The starting design is a 120-residue nanobody modelled against an archaeal polymerase beta nucleotidyltransferase domain-containing protein.

Target sequence: MNKEKIEQDLEFLKSDEKVLSILVFGSTVKGNTNEKSDIDICIVAPEKKPWKVLKKIYSNVNTEKKNYDVHTFEELSLRLKHRVMENHTPIWIRNKRKLEEYFYKYRKLWQDQAKARGVA

Starting binder: EVQLVESGGGLVQPGGSLRLSCAASGFTRRSNYMHWVRQAPGKGLEWIGRIRGSYSTSYAPSLKSLVTISRDNSKNTLYLQMNSLRAEDTATYYCVRVTYEPGGKVKIHWGQGTTVTVSS

The predicted pose of the binder on its target:
């Protein structure tokens, strides 16, 4: 995985103050990728609707050519949100404190749901 | 040229199920990303989900348990299965495809939409 190339391809997101971070997750983070596997990218943008984020990315990056599988954090199920929070490679973070405060909300939700299911 | 034609909309009772189809033509050359997006009367666009290839799906969290996106590559057709329909699911449903022309120009292709009305 080439962090610098991914950051360069997605640099246009840095000018949008509503975007908190760009993360890589999934098998790419664990080093289990084949050469032809997608790179799973997660955009954290709490105040933007998913389609607006995805549309902007598609308009600026040929995700098909780059094998980028782009997600917004806000569209993910709580289970997938938890996986991303626990295991990712940060490409870029606007404000580390704000991101951790935002993640804390979902970590607490995950813990509360895990206690309800007896999986704490 | 890419053409998208949705069908399968209509009137359905609350609690019912409906399968929408999107016939695609004009050939995709690289990636198979296709999306479903809907617009309720007087509301903005709402992203439902997407499929890449035959099996890689992602859904809006609020809809994940209610919808399934699938594809029949032999018929070049995208499907949206909707279950447990409610009045708030009344909307025009669109399939959407993003393509890239030589020189990197992006095109976002929309179907004409198919209308689903959920009413008793």
């Amino acid at each position: 995985m080439n962090k610098e190339k991914i950051e360069q391809d997605l640099e246009f997101l840095k000018s949008d103050e509503k975007v908190l971070s760009i993360l890589v997750f999934g098998s790419t983070v664990k080093g289990n990728t084949n050469e032809k596997s997608d790179i799973d990218i997660c955009i954290v943008a709490p105040e933007k609707k998913p389609w607006k984020v995805l549309k902007k990315i598609y308009s600026n990056v040929n995700t098909e050519k780059k094998n980028y599988d782009v997600h917004t954090f806000e569209e993910l199920s709580l289970r997938l949100k938890h996986r991303v929070m626990e295991n990712h490679t940060p490409i870029w973070i606007r404000n580390k404190r704000k991101l951790e405060e935002y993640f804390y909300k979902y970590r607490k939700l995950w813990q509360d749901q895990a206690k309800a299911r007896g999986v704490a | 040229e890419v053409q998208l034609v949705e069908s399968g909309g209509g009137l359905v009772q609350p609690g019912g199920s409906l399968r929408l189809s999107c016939a695609a033509s004009g050939f995709t050359r690289r990636s198979n990303y296709m999306h479903w997006v809907r617009q309720a009367p007087g509301k903005g666009l709402e992203w439902i989900g997407r499929i890449r290839g035959s099996y890689s799906t992602s859904y809006a969290p609020s809809l994940k348990s209610l919808v399934t996106i699938s594809r029949d590559n032999s018929k070049n057709t995208l499907y949206l299965q909707m279950n447990s329909l409610r009045a708030e699911d009344t909307a025009t449903y669109y399939c959407v495809r993003v393509t890239y022309e030589p020189g990197g120009k992006v095109k976002i292709h929309w179907g004409q939409g198919t209308t689903v009305t959920v009413s008793s």

Numbering runs sequentially along each chain, without an antibody scheme. The binder's H35, W47, V96, V98, Y100, V106 and I108 cover a target helix bearing W51, L54, K55 and Y58. Nearby, the binder's Y33, R50, R52 and S58 make polar contacts with an acidic patch formed by target D38, D69 and E75. All structures and outcomes here are model predictions, so experiments might show something different.

What happens with V98S, in the binder's CDR3? The mutant ranks worse than the start. Valine rests against target Y58, and with serine the binder cannot be placed reliably. A small hydroxyl side chain probably covers that aromatic ring poorly.

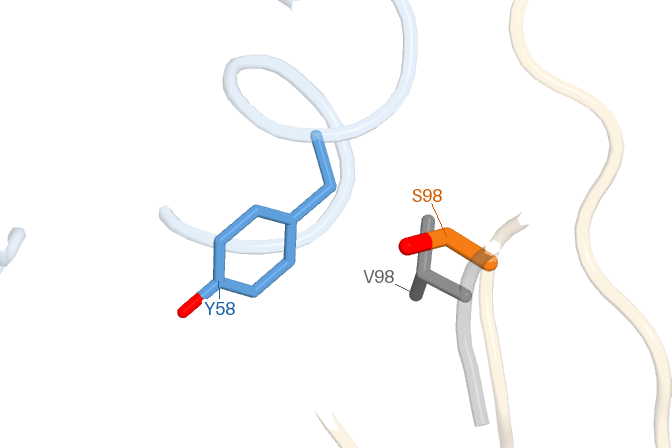
V98S beside target Y58, with the old side chain gray, the new one orange and the target blue. Dashes in these pictures mark polar contacts in a single prediction; some don't hold up in repeat predictions, and the text doesn't count them.

How does Y33S fare in CDR1? Predicted binding is weaker than for the start. The tyrosine hydrogen-bonds to target D69, while the mutant's placement is uncertain. Serine keeps a hydroxyl but presumably lacks the ring's reach and bulk.

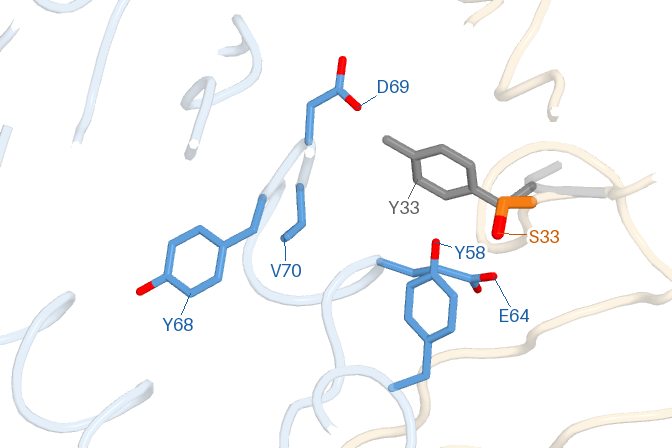
Y33S laid onto the earlier pose, near target Y58, Y68 and D69.

What does a glutamate do in V98E? It comes out behind the start in the prediction. No dependable binding arrangement emerges, perhaps because a charge is costly to bury where valine meets target Y58.

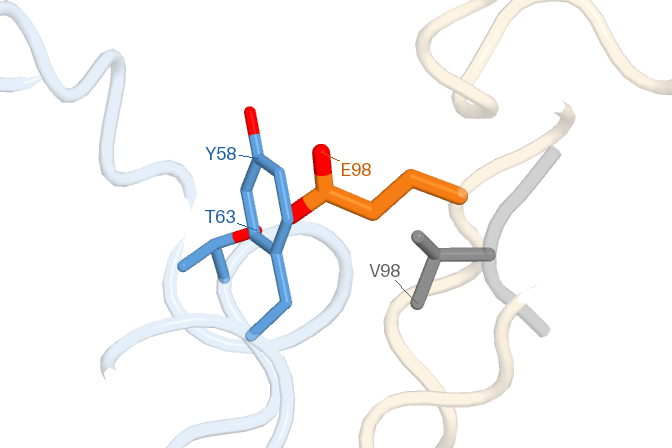
V98E laid onto the earlier pose, near target Y58 and T63.

And the shorter acid, V98D? Predicted affinity decreases, and the pose is again unsettled. Serine, glutamate and aspartate together suggest that target Y58 needs a nonpolar neighbour here.

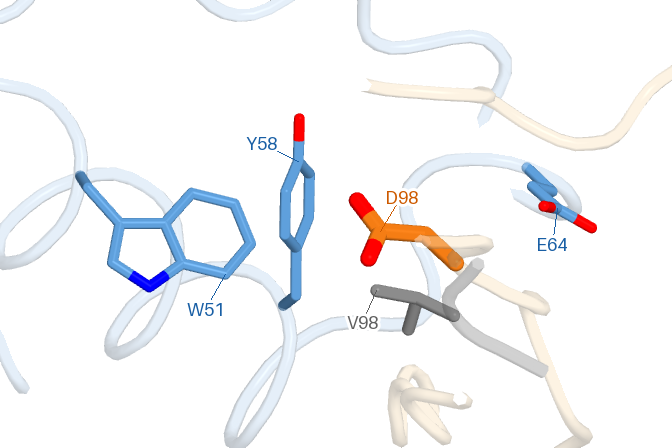
V98D laid onto the earlier pose, near target W51, Y58 and E64.

What about G104D, farther along CDR3? This mutant ranks better and becomes the current lead. Glycine has no lasting contact, whereas aspartate forms a salt bridge with target K65 and both touches and hydrogen-bonds to target N62. Binder Y33 also gains a bond to the backbone of target Y68. The acid likely suits this site because it finds a complementary charge.

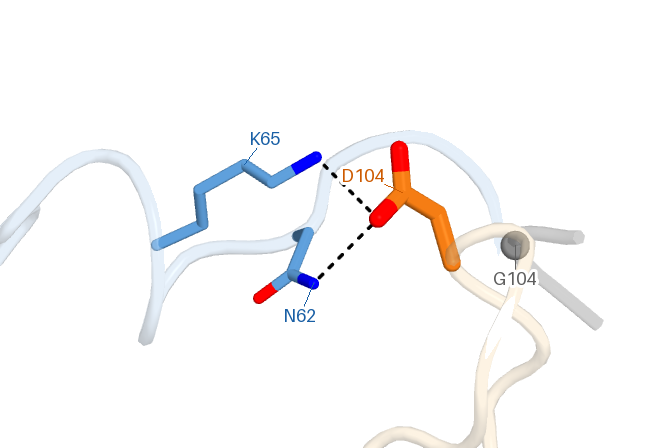
G104D with target N62 and K65.

With D104 in place, what does Y100W do? Predicted affinity increases, so W100 joins the current lead. Like tyrosine, tryptophan lies against target Y58, N62 and E64 and bonds to the Y58 backbone, though it gives up target V61. The pose shifts: binder Y33 trades the target's Y68 backbone for D69, binder H35 loses its bond to Y58, and binder R50 leaves D69 and touches L54. The larger ring may fill the site better, but the rearrangement could also contribute.

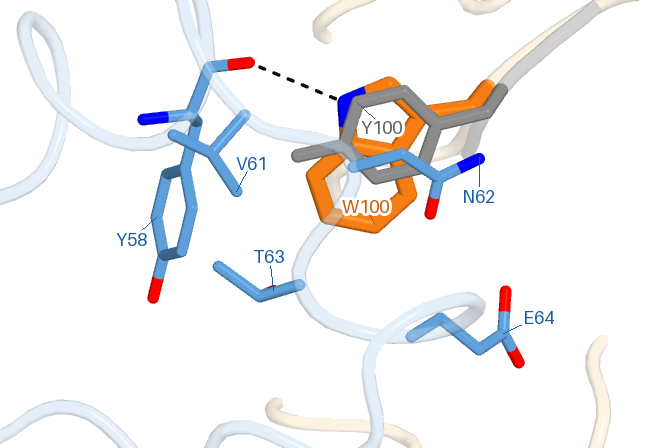
Y100W among target Y58, V61, N62 and E64.

How does R52Y, in CDR2, compare? It ranks worse than the current lead. Arginine's salt bridges to target D38 and D69 become packing contacts and a hydrogen bond to D38, while binder Y33 loses hold of D69. A bulky neutral ring may be an awkward match for this acidic patch.

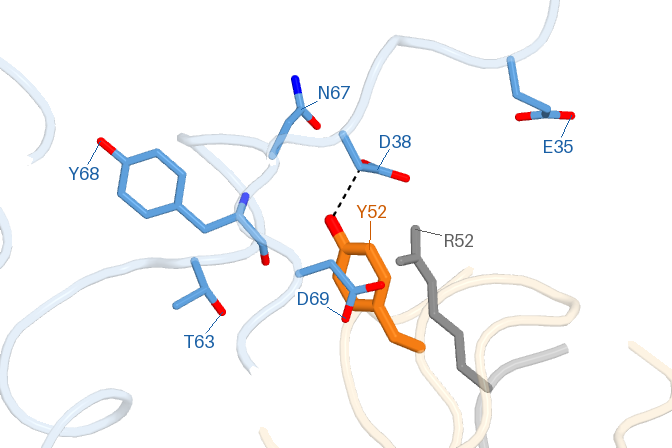
R52Y near target D38, N67 and D69.

Does R30L, in CDR1, change anything? It is predicted to be harmless, with no real gain, and the current lead stays. Arginine only grazes target T33, and leucine finds no regular partner, so little seems at stake, although binder Y33 moves from target D69 toward Y58 and T63.

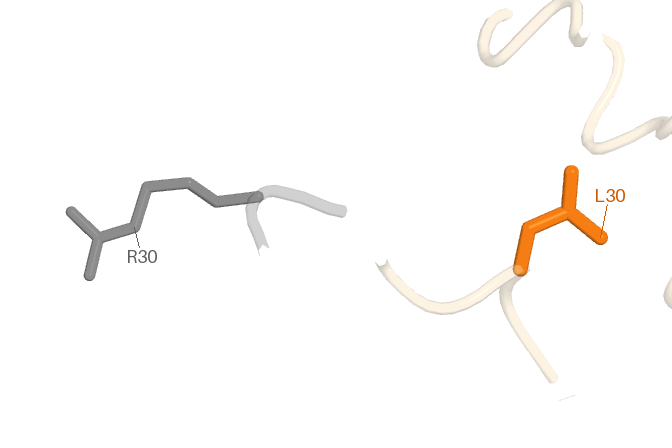
R30L with the old binder laid onto the new pose, and no target residue close enough to draw.

What follows from W100R? Predicted binding is far weaker. Tryptophan spreads over target Y58, N62 and E64, whereas the arginine mutant has no trustworthy pose. A flexible, charged chain probably cannot replace that broad aromatic surface.

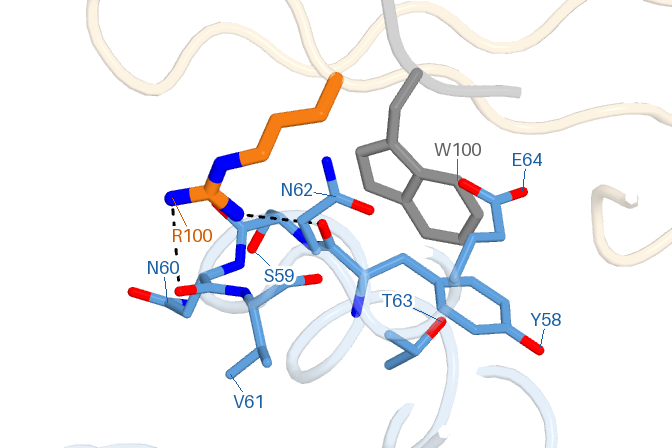
W100R among target Y58, V61, N62 and E64.

What does the added methyl group of S31T do? The mutant ranks about level with the current lead and is not kept. Neither side chain holds a steady target contact here, which plausibly explains the indifference.

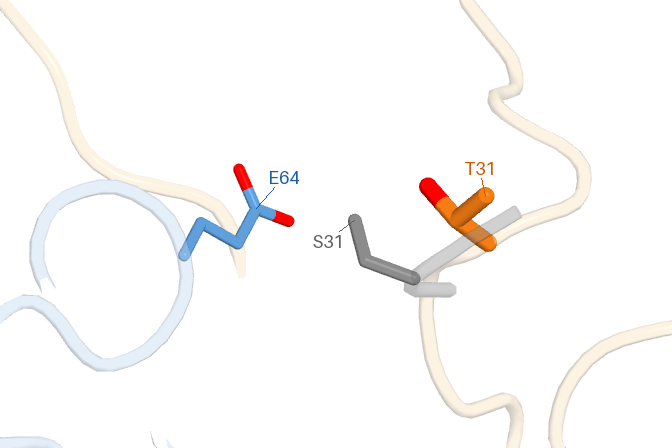
S31T near target E64.

How about R30V? This replacement is predicted to be harmful. Valine drops the faint contact with target T33, and binder R50 exchanges target L54 and Y58 for D69, among other adjustments. Since leucine loses T33 without penalty, the contacts do not clearly explain the result.

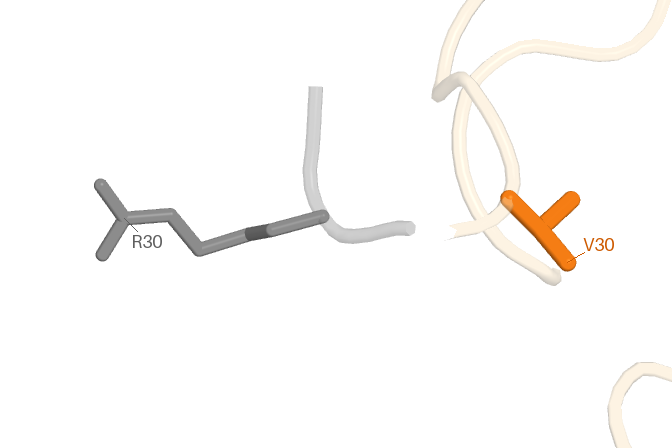
R30V with the old binder laid onto the new pose, and no target residue within drawing range.

Where does R50S, in CDR2, land? It comes out far behind in the prediction. In the current lead, arginine touches target L54, hydrogen-bonds to Y58 and the V70 backbone, and forms a salt bridge with E75. With serine, the binder's position is in doubt, suggesting that arginine's length and charge tie the helix and acidic patch into one binding site.

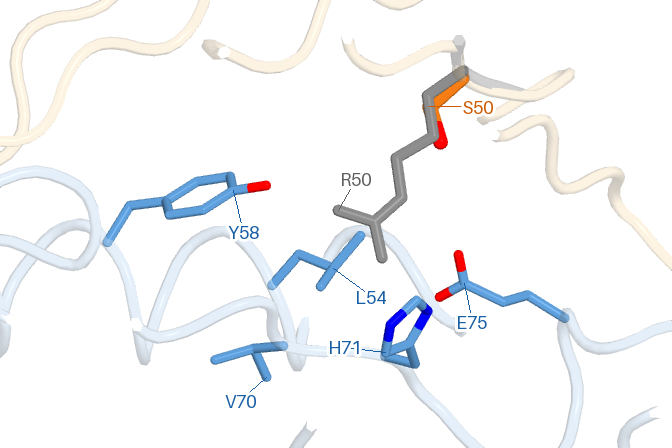
R50S laid onto the earlier pose, near target L54, Y58, V70 and E75.

What of an amide there, R50N? Predicted affinity decreases relative to the current lead. Asparagine merely brushes target L54 and makes none of arginine's polar contacts. The pose shifts, and binder S58 loses its bond to target E75. Polarity without reach or charge appears insufficient.

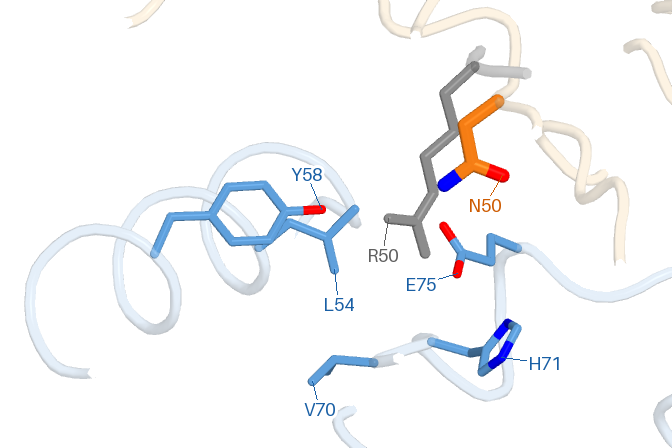
R50N near target L54, Y58, V70 and E75.

What happens when S58G removes a binder side chain in CDR2? Predicted binding is stronger, and G58 joins W100 and D104 in the current lead. Serine hydrogen-bonds to target E75, which glycine hardly meets. Elsewhere, binder Y33 leaves target D69 for Y58 and the Y68 backbone, binder H35 regains its bond to Y58, and binder R50 releases L54. The extra room or flexibility may let these neighbours settle more favorably, outweighing the lost bond.

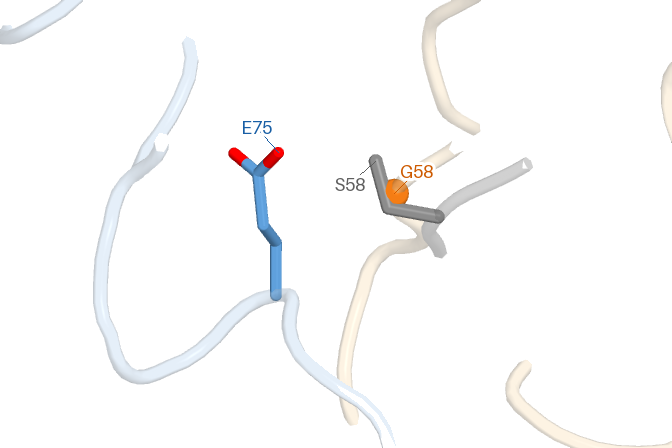
S58G beside target E75.

How does lysine fare at that position, in G58K? The mutant ranks far worse. Glycine skims target E75, but lysine lies against target H71 without pairing with the acid. Despite new packing on target W51 and E75, binder R50 loses its bond to H71, binder S31 its bond to E64, and binder W47 its contact with P50. The long chain may crowd its neighbours.

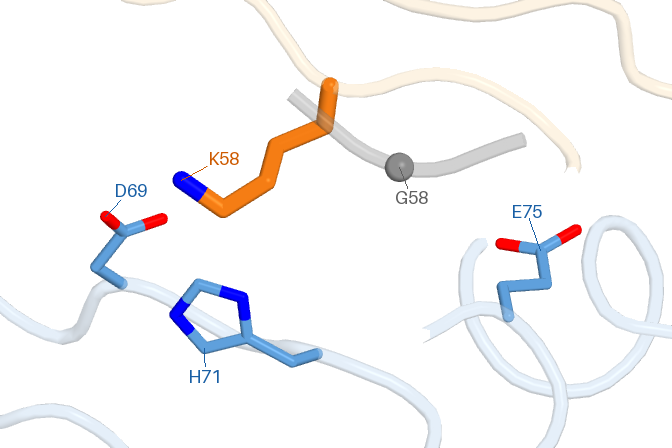
G58K near target D69, H71 and E75.

What does the nearby S56L bring? It is predicted to be harmful. Serine's hydrogen bond to target D69 gives way to leucine resting on target H71. Binder R52 gains a salt bridge to D69, but a small polar residue still seems the better fit beside this acid.

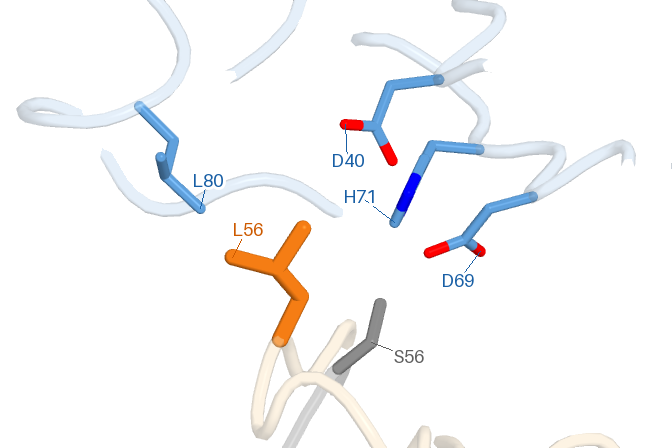
S56L near target D40, D69, H71 and L80.

How does a different ring compare, in Y33H? Predicted affinity is about unchanged, and Y33 stays. Histidine keeps the packing against target Y58 and replaces the Y68 backbone bond with a bond to T63, also touching E64, while binder S31 loses its bond to E64. Given the earlier serine result, a ring may matter more than a particular hydrogen bond.

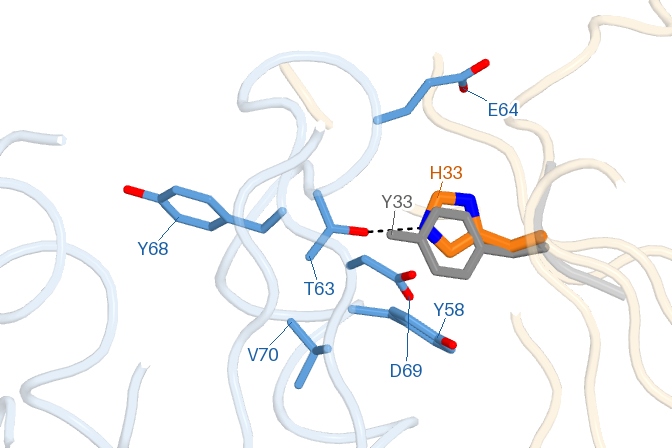
Y33H among target Y58, T63, E64 and Y68.

What is the effect of R52G? It comes out about even in the prediction and is not adopted. Glycine gives up the salt bridge to target D38 and the packing against D69, and binder S56 loses its bond to D69. These contacts appear dispensable in this lead, so lost charge alone may not explain the earlier tyrosine result.

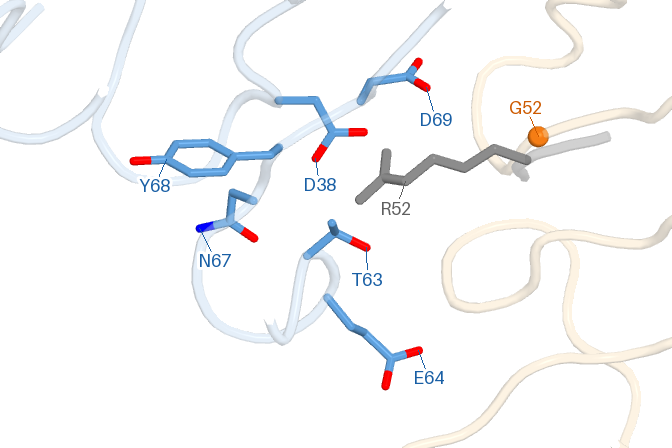
R52G near target D38, N67 and D69.

What does R50S do now that the binder carries G58? It ranks worse than the current lead. Here arginine forms salt bridges with target D69 and E75 and hydrogen-bonds to H71 and the V70 backbone. Serine sustains none of these, and binder S31 and S56 also lose their bonds, again pointing to arginine as an anchor.

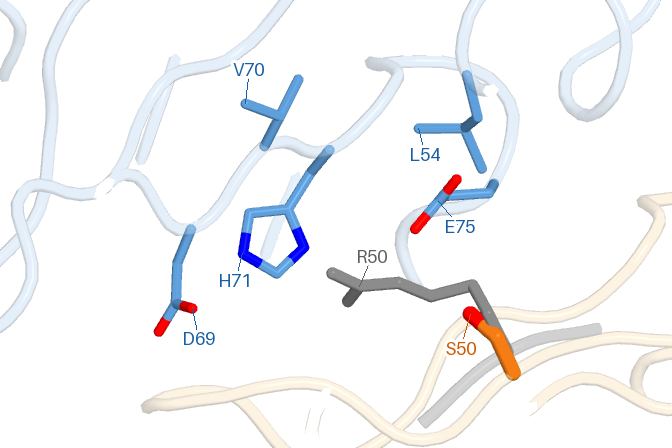
R50S near target D69, V70, H71 and E75.

The best design overall carries S58G, Y100W and G104D. It ranks far better than the start, and its interface is predicted with confidence.

Final binder: EVQLVESGGGLVQPGGSLRLSCAASGFTRRSNYMHWVRQAPGKGLEWIGRIRGSYSTGYAPSLKSLVTISRDNSKNTLYLQMNSLRAEDTATYYCVRVTWEPGDKVKIHWGQGTTVTVSS

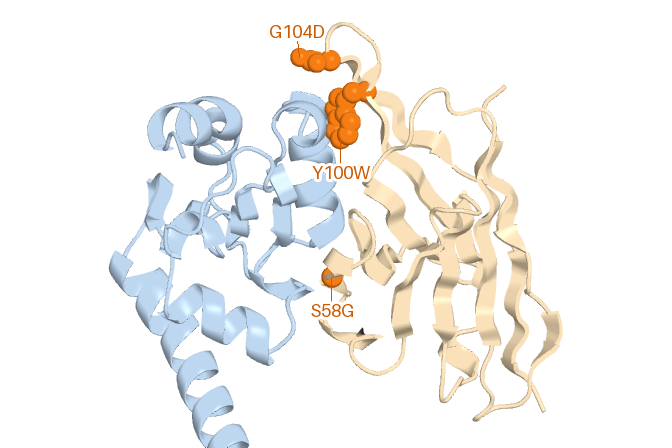
The whole final complex, with the target pale blue, the binder pale orange and the side chains that differ from the start as orange spheres.

Against this target, the predictions favor a binder that covers the helix around W51 and Y58 with nonpolar and aromatic side chains. On the binder, that means valine at 98, a large ring at 100, with tryptophan preferred, and a ring such as tyrosine or histidine at 33. Binder H35, W47, V96, V106 and I108 also line this surface, though no replacement tests them.

Around that core, the predictions favor binder R50 reaching toward target D69 and E75, and binder D104 meeting target N62 and K65. They also prefer small residues in neighbouring CDR2 positions, with serine at 56 and glycine at 58. Binder positions 30, 31 and 52 are more forgiving, accepting leucine, threonine and glycine respectively, although valine at 30 and tyrosine at 52 are disfavored. The main changes to avoid, by these predictions, are a polar or acidic residue at 98, serine at 33, arginine at 100, a shortened side chain at 50, and added bulk at 56 or 58.